The target is a phosphopantetheine-binding protein: MSLVDEVSALWGEYLDGCEVGADDDFFALGGNSLIGIQIIDRVSQDYGVELSVRAFYLAQTPARVAELIARGRALP

The starting binder is an antibody Fv, each chain numbered sequentially: VH: QVQLVQSGAEVKKPGSSVKVSCKASGYTFTKYQIHWVRQAPGQGLEWMGWIIPRNGKTQYNEKFKGRVTITADKSTSTAYMELSSLRSEDTAVYYCARGENLSFYWGQGTTVTVSS VL: DIQMTQSPSSLSASVGDRVTITCKASQNIDILLAWYQQKPGKAPKSLISSADILQSGVPSRFSGSGSGTDFTLTISSLQPEDFATYFCQQFALDPITFGQGTKVEIK

Structure prediction before any mutation:
């Protein structure tokens, strides 16, 4: 399971089981600031990466968030 | 190019219902929320609710809960808003809007007039 | 619910003036704010998303700034076609809410 698939599944958990594709927009599928903060916290727990709120909101899609997670894991 | 084309103006009596349509084109209908927003004459904008066309999930402003129903037909790329038990204070222009990330793209508006 | 308060409610300015409109949220909305222009009898038009991102086809004299609770829309050199009502909108939490509007009149 790719990191993109994992992030898509994570989004689905918080979007009431919605099928989420790699390029689907978080807000377009019913995301909001509360859900966004919950996902950021979950990313910290599951991947050890602290995403900024601004970076998360502007990334918009699972594919772009997966890039942010991969980049954060590569840093010391 | 993105278009949201709404049905024509309506004149309604108190106690009746109105159903406004919003036909989308120029984008993948199932990728974006459709919102409904109204504007009474000389007033600000008031959010009524949204639908996710992909799965039919809706959220409504509590002010309208019980009177508003939002639906979507994926086969025609059309969203609908039905407001029941109409009152004179429901006289407004009703807009559909595509909920793009952090912004709305608006339909042209539908005037609904409620008068005795 | 998140209240959005705009200031001023109206203003009059001359062509070429710098115009500043503010929007205050009742709680932190981070960058989840949009600005719209609405001319009489017309639907709102998106100017700014994400507090400071200029939308395609919008003249560069428009700009947005701010985060958290305090946001500003600026028109650097007002033009005759800019007379309109301007609204902010938070996109952070349902119910979606709008500022009450700022009417800009050109002399």
């Amino acid at each position: 399971m790719s990191l993109v698939d994992e992030v898509s599944a994570l989004w689905g958990e918080y979007l009431d089981g919605c099928e989420v594709g790699a390029d689907d927009d978080f807000f377009a599928l019913g995301g909001n600031s509360l859900i966004g903060i919950q996902i950021i916290d979950r990313v910290s727990q599951d991947y050890g990466v602290e995403l900024s709120v601004r970076a998360f909101y502007l990334a918009q899609t699972p594919a772009r968030v997966a890039e942010l997670i991969a980049r954060g894991r590569a840093l010391p | 190019q993105v278009q949201l084309v709404q049905s024509g103006a309506e004149v309604k009596k108190p106690g009746s219902s109105v159903k406004v349509s919003c036909k989308a084109s120029g984008y993948t209908f199932t990728k974006y929320q459709i919102h409904w927003v109204r504007q009474a004459p000389g007033q600000g904008l008031e959010w009524m609710g949204w639908i996710i066309p992909r799965n039919g999930k809706t959220q409504y402003n509590e002010k309208f809960k019980g009177r508003v129903t939002i639906t979507a037909d994926k086969s025609t790329s059309t969203a609908y808003m039905e407001l029941s038990s109409l009152r004179s204070e429901d006289t407004a222009v009703y807009y559909c809007a595509r909920g793009e990330n952090l912004s709305f793209y608006w339909g042209q508006g539908t005037t609904v007039t409620v008068s005795s | 619910d998140i209240q959005m308060t705009q200031s001023p409610s109206s203003l009059s300015a001359s062509v070429g003036d710098r115009v500043t409109i503010t929007c205050k949220a009742s709680q932190n909305i981070d960058i989840l704010l949009a600005w719209y222009q609405q001319k009489p009898g017309k639907a709102p038009k998106s100017l700014i998303s994400s507090a400071d991102i200029l939308q395609s086809g919008v003249p560069s004299r428009f700009s947005g700034s701010g985060s958290g609770t305090d946001f500003t829309l600026t028109i650097s050199s007002l033009q005759p076609e800019d007379f309109a009502t301007y609204f902010c909108q938070q996109f952070a939490l349902d119910p979606i809410t709008f500022g009450q509007g700022t009417k800009v009149e050109i002399k």

All structures and binding outcomes here are computed predictions, not measurements.

On the binder's heavy (H:) and light (L:) chains, what does H:N101Y/L:D30E/L:L32F do? Among the target's residues, written without a prefix, H:N101 grazes D25 and Q60, L:D30 lies against V53 and Y57, and L:L32 against F27 and Y57.

Predicted affinity falls sharply, so the starting design remains the baseline, the best so far, on which each round builds. No reliable binding pose emerges, and the blame cannot be divided among the edits.

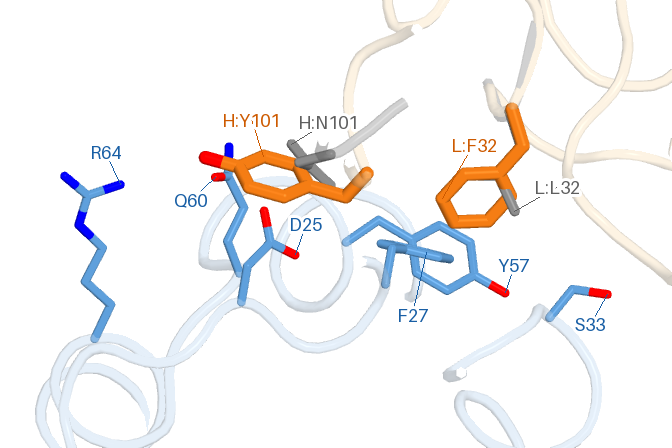
H:N101Y/L:L32F overlaid on the baseline pose near D25, F27, Y57 and Q60, with old side chains gray, new ones orange and target residues blue. Throughout, dashed lines are the polar contacts of just the one model drawn; some don't hold up in repeat predictions, and the text doesn't count them.

The backbone of L:A92 hydrogen-bonds to S33. How does L:A92V fare?

It is predicted to be severely damaging, with no dependable placement of the binder. A branched side chain may crowd a loop whose backbone needs to approach S33.

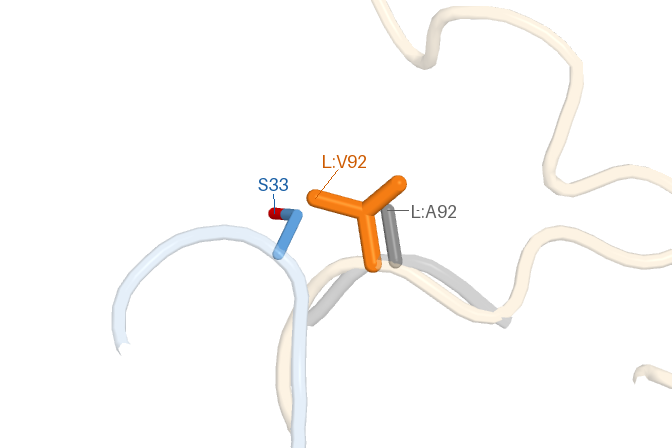
L:A92V overlaid on the baseline pose beside S33.

What about L:A92T, at the same contact with S33?

This is computed to be unfavorable too, though less so than valine, and the pose is again uncertain. Threonine's hydroxyl may suit the polar surroundings better, but its similar branching probably still crowds the site.

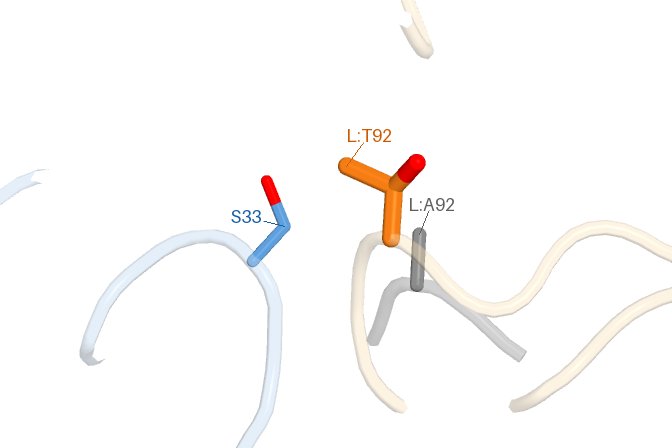
L:A92T next to S33.

L:L32 rests against F27 and Y57. What follows from L:L32N?

The modelled interface deteriorates greatly, leaving no clear pose. A polar amide is probably a poor substitute for leucine's hydrophobic surface against these aromatic rings.

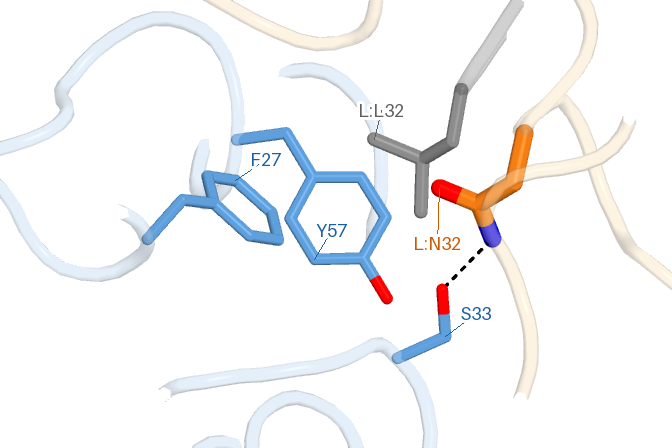
L:L32N with F27, S33 and Y57.

H:R54 forms a salt bridge with D24 and a hydrogen bond to the E19 backbone, H:N101 brushes D25 and Q60, and L:D52 pairs with the target's R54. What happens with H:R54I/H:N101I/L:D52E?

The combination is predicted to destabilize the complex strongly. Isoleucine cannot reproduce arginine's polar bonds, but with three edits and no trustworthy pose the cause remains open.

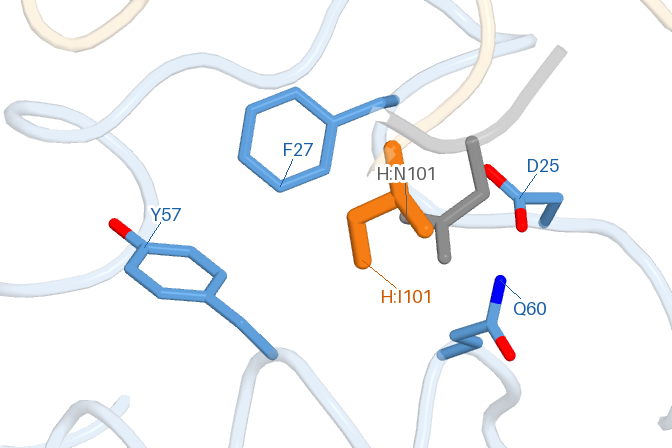
H:N101I among D25, F27, Y57 and Q60.

How does H:R54V alone compare, replacing the arginine that reaches E19 and D24?

Predicted affinity falls steeply, and the binder finds no settled position. Short, uncharged valine presumably gives up those bonds without reaching anything else.

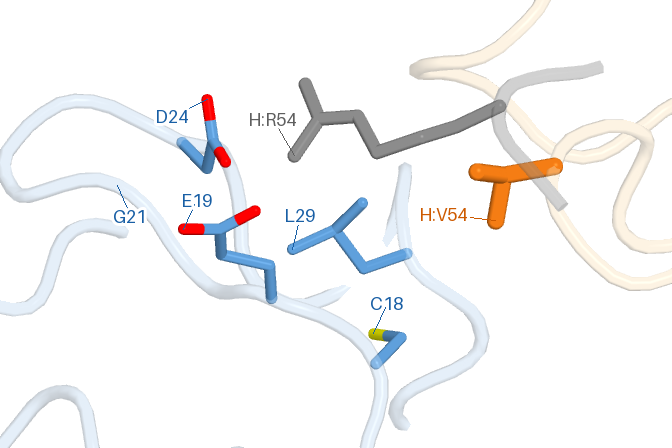
H:R54V near C18, E19, D24 and L29.

In CDR-H3, H:L102 leans on F27. What is the effect of H:L102W?

Predicted affinity rises, and this design becomes the baseline. Tryptophan contacts F26, F27, N32 and Y57 and hydrogen-bonds to the Y57 backbone. H:Q33 gains a bond to the F27 backbone and H:F104 meets F27, while L:L32 loses F27 and L:L93 loses N32. The broad indole likely fills this largely aromatic patch better than leucine.

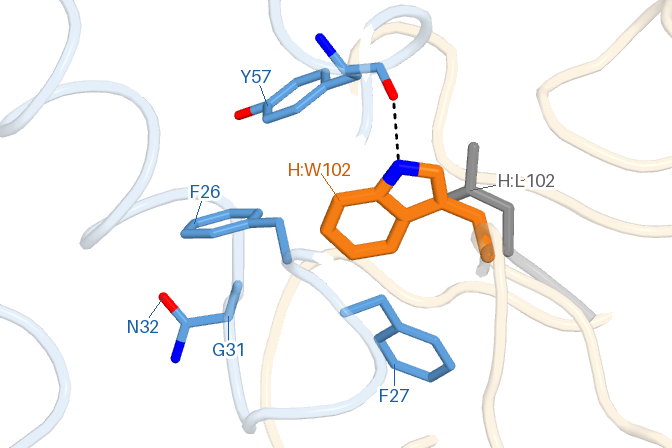
H:L102W amid F26, F27, N32 and Y57.

H:K31 skims D24, A28 and L29, H:G99 skims F27 and A28, and H:W102 occupies the aromatic patch. Where does H:K31A/H:G99N/H:W102L lead?

The modelled interface deteriorates, and the baseline stands. H:A31 makes only faint contact. H:N99 bonds to the F27 backbone, but H:Q33 stops doing so, H:N101 loses its hold on D25 and Q60, and H:L102 retains only F27. Given the previous round, removing tryptophan probably contributes.

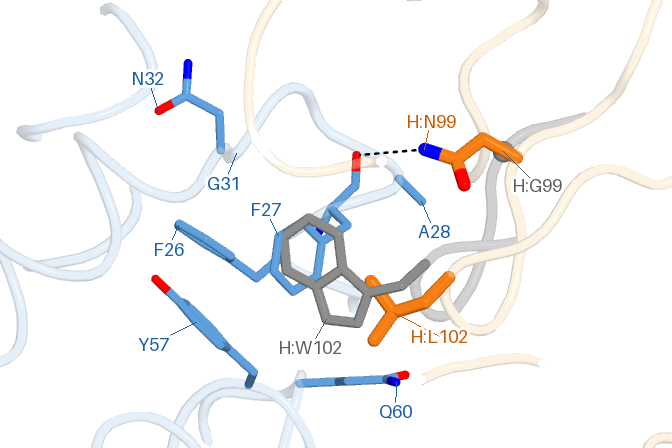
H:G99N/H:W102L with F26, F27, A28, N32 and Y57.

L:S50, in CDR-L2, hardly reaches L58. What does L:S50K change?

It is predicted to be advantageous and joins the baseline. Lysine lies along L58 and hydrogen-bonds to the Y57 backbone, suggesting that its length bridges a gap serine cannot. Across the interface, H:K31 takes over the D24 salt bridge from H:R54, which leaves E19 for C18, and H:I52 loses L29.

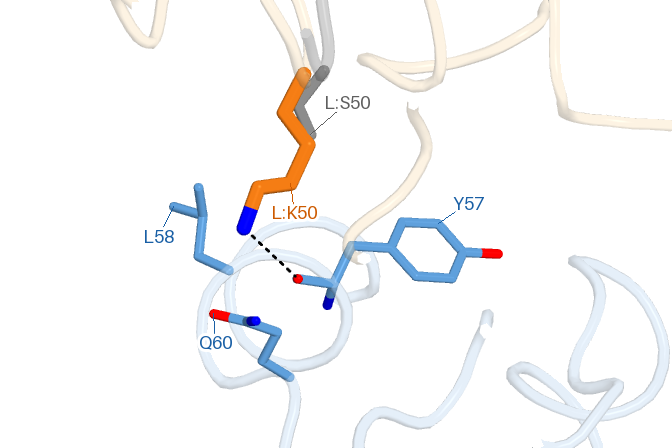
L:S50K beside Y57, L58 and Q60.

H:N101 now touches Q60 and bonds to D25 through its own backbone. How does H:N101Y perform by itself?

It is computed to be highly unfavorable. Tyrosine keeps both interactions and adds contact with D25, so the local picture does not explain the result. Elsewhere, H:K31, H:W102 and L:K50 lose packing with D24, N32 and L58 respectively, while H:I52 and H:R54 recover their original partners. The ring may shift the binder's seating.

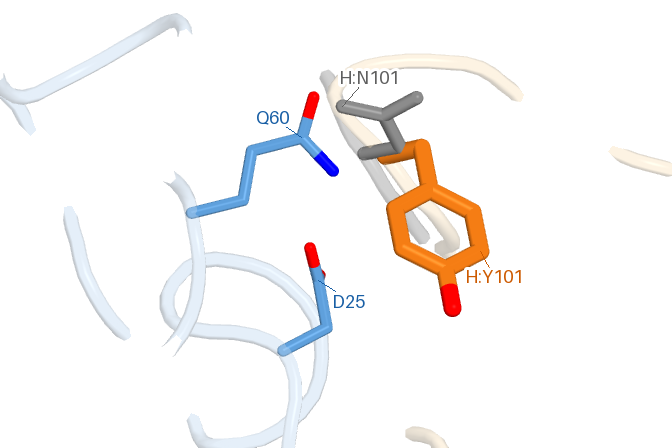
H:N101Y with D25 and Q60.

H:R54 currently touches C18 and hydrogen-bonds to the backbones of L15 and L29. What comes of H:R54F?

The edit is predicted to be tolerated, with no clear gain, so the baseline keeps arginine. Phenylalanine rests on G17 and C18, while L:D30 loses V53 and L:L93 loses L34. Its ring may offset the missing bonds as valine could not, although valine was tried while this position still held the D24 salt bridge.

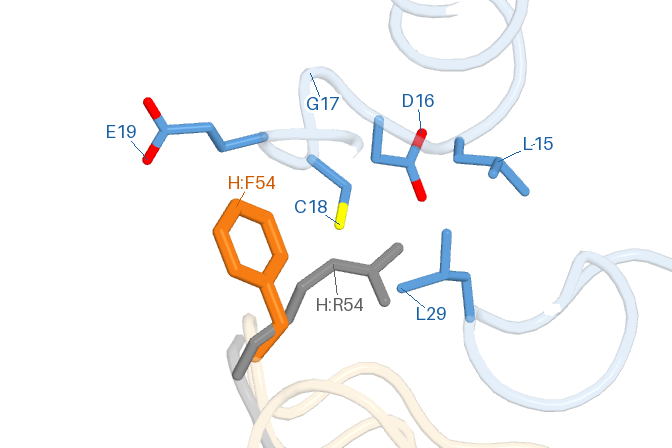
H:R54F near L15, G17, C18 and L29.

L:I31 nestles against the target's R54, Y57 and L58. How does the complex respond to L:I31R?

Predicted affinity falls a long way. The new arginine touches only R54, placing two positive charges together, and other contacts lapse, including L:K50 with L58. Repulsion and lost hydrophobic packing are the likely causes.

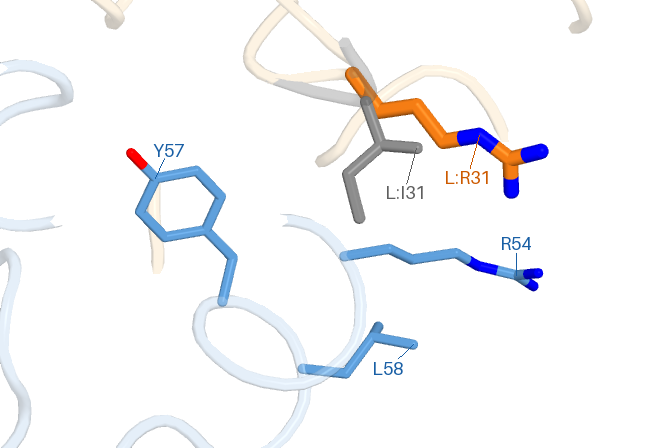
L:I31R with the target's R54, Y57 and L58.

H:W102 covers F26, F27, N32 and Y57, L:K50 engages Y57 and L58, and L:L93 touches L34. What results from H:W102L/L:K50S/L:L93I?

The modelled interface deteriorates drastically, with no credible pose. Undoing two helpful edits probably accounts for much of this, and the effect of L:L93I cannot be separated.

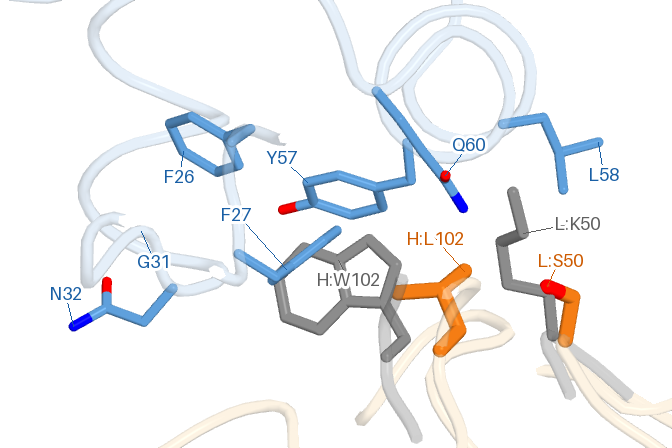
H:W102L/L:K50S around F26, F27, N32, Y57 and L58.

H:G99 is in glancing contact with F27 and A28. What does H:G99E bring?

It is predicted to destabilize the complex severely, and no pose can be trusted. Asparagine found room here in an earlier combination, so glutamate's charge or extra length may be the obstacle.

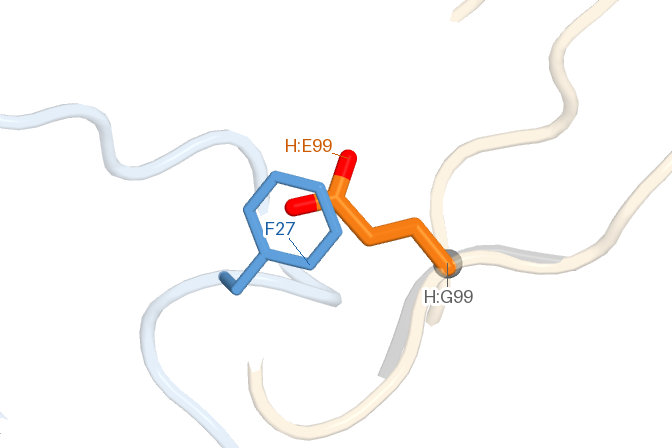
H:G99E overlaid on the baseline pose by F27.

L:A92 bonds to S33 through its backbone, whereas H:I34 and L:I96 have no lasting target contact. How does H:I34F/L:A92G/L:I96Q turn out?

The trio is computed to be favorable and enters the baseline. Glycine keeps the S33 bond, and the other two still lack steady contact. L:K50 gains packing on Y57, and L:L93 loses L34. Glycine might ease the loop's approach, but the contacts explain little and no single edit can be credited.

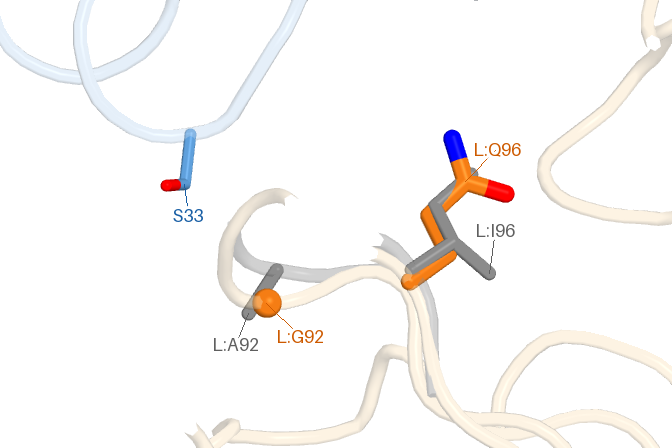
L:A92G/L:I96Q with S33.

H:N101 engages D25 and Q60, while H:F29 and L:L93 have no consistent partner on the target. What is the outcome of H:F29K/H:N101Y/L:L93M?

Predicted affinity falls, and the edits are dropped. H:K29 forms a salt bridge with D24, H:Y101 adds contact with D25, and L:M93 remains unengaged. H:K31 shifts its packing from D24 toward C18 and L29, and H:Q33 loses F27. Tyrosine is a plausible culprit given its result alone, though replacing a normally buried phenylalanine could also disturb CDR-H1.

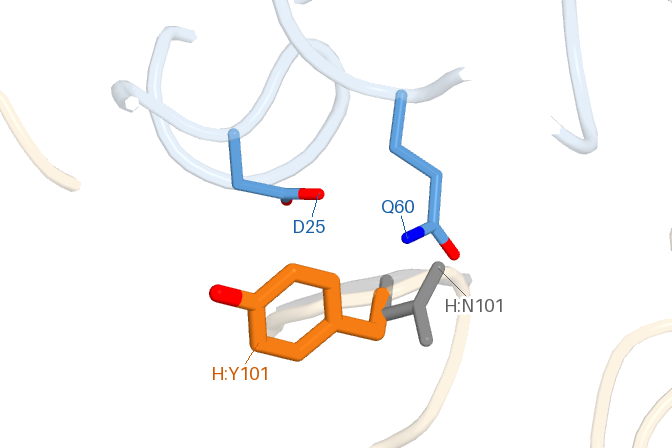
H:N101Y alongside D25 and Q60.

The best design carries H:I34F/H:L102W/L:S50K/L:A92G/L:I96Q, with a confidently modelled interface and predicted affinity far above the start: VH: QVQLVQSGAEVKKPGSSVKVSCKASGYTFTKYQFHWVRQAPGQGLEWMGWIIPRNGKTQYNEKFKGRVTITADKSTSTAYMELSSLRSEDTAVYYCARGENWSFYWGQGTTVTVSS VL: DIQMTQSPSSLSASVGDRVTITCKASQNIDILLAWYQQKPGKAPKSLISKADILQSGVPSRFSGSGSGTDFTLTISSLQPEDFATYFCQQFGLDPQTFGQGTKVEIK

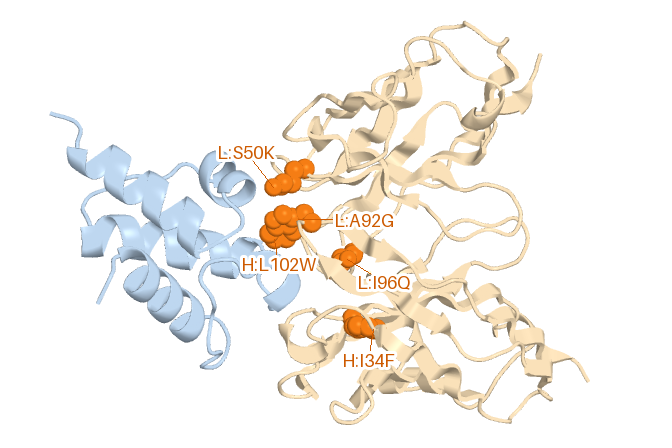
The whole final complex, target pale blue and binder pale orange, with side chains that differ from the start as orange spheres.

Against this target, the predictions favor broad coverage of F26, F27 and Y57 by tryptophan at H:102, with H:F104 and L:F91 also against F27. Around Y57 and L58 they favor hydrophobic L:I31 and L:L32 and a long hydrogen-bond donor, lysine, at L:50. Hydrogen bonds tie H:Q33 to F27 and A28, H:N101 to D25, and L:92, best kept as glycine or alanine, to S33. Complementary charges complete the interface: H:K31 with D24, H:K57 with D16, and L:D52 with the target's R54. H:54 appears to need reach, supplied by arginine or, once H:K31 holds D24, phenylalanine.

The predictions argue against positive charge at L:31, asparagine at L:32, branching at L:92, valine at H:54, glutamate at H:99 and tyrosine at H:101, even where that tyrosine adds local contact.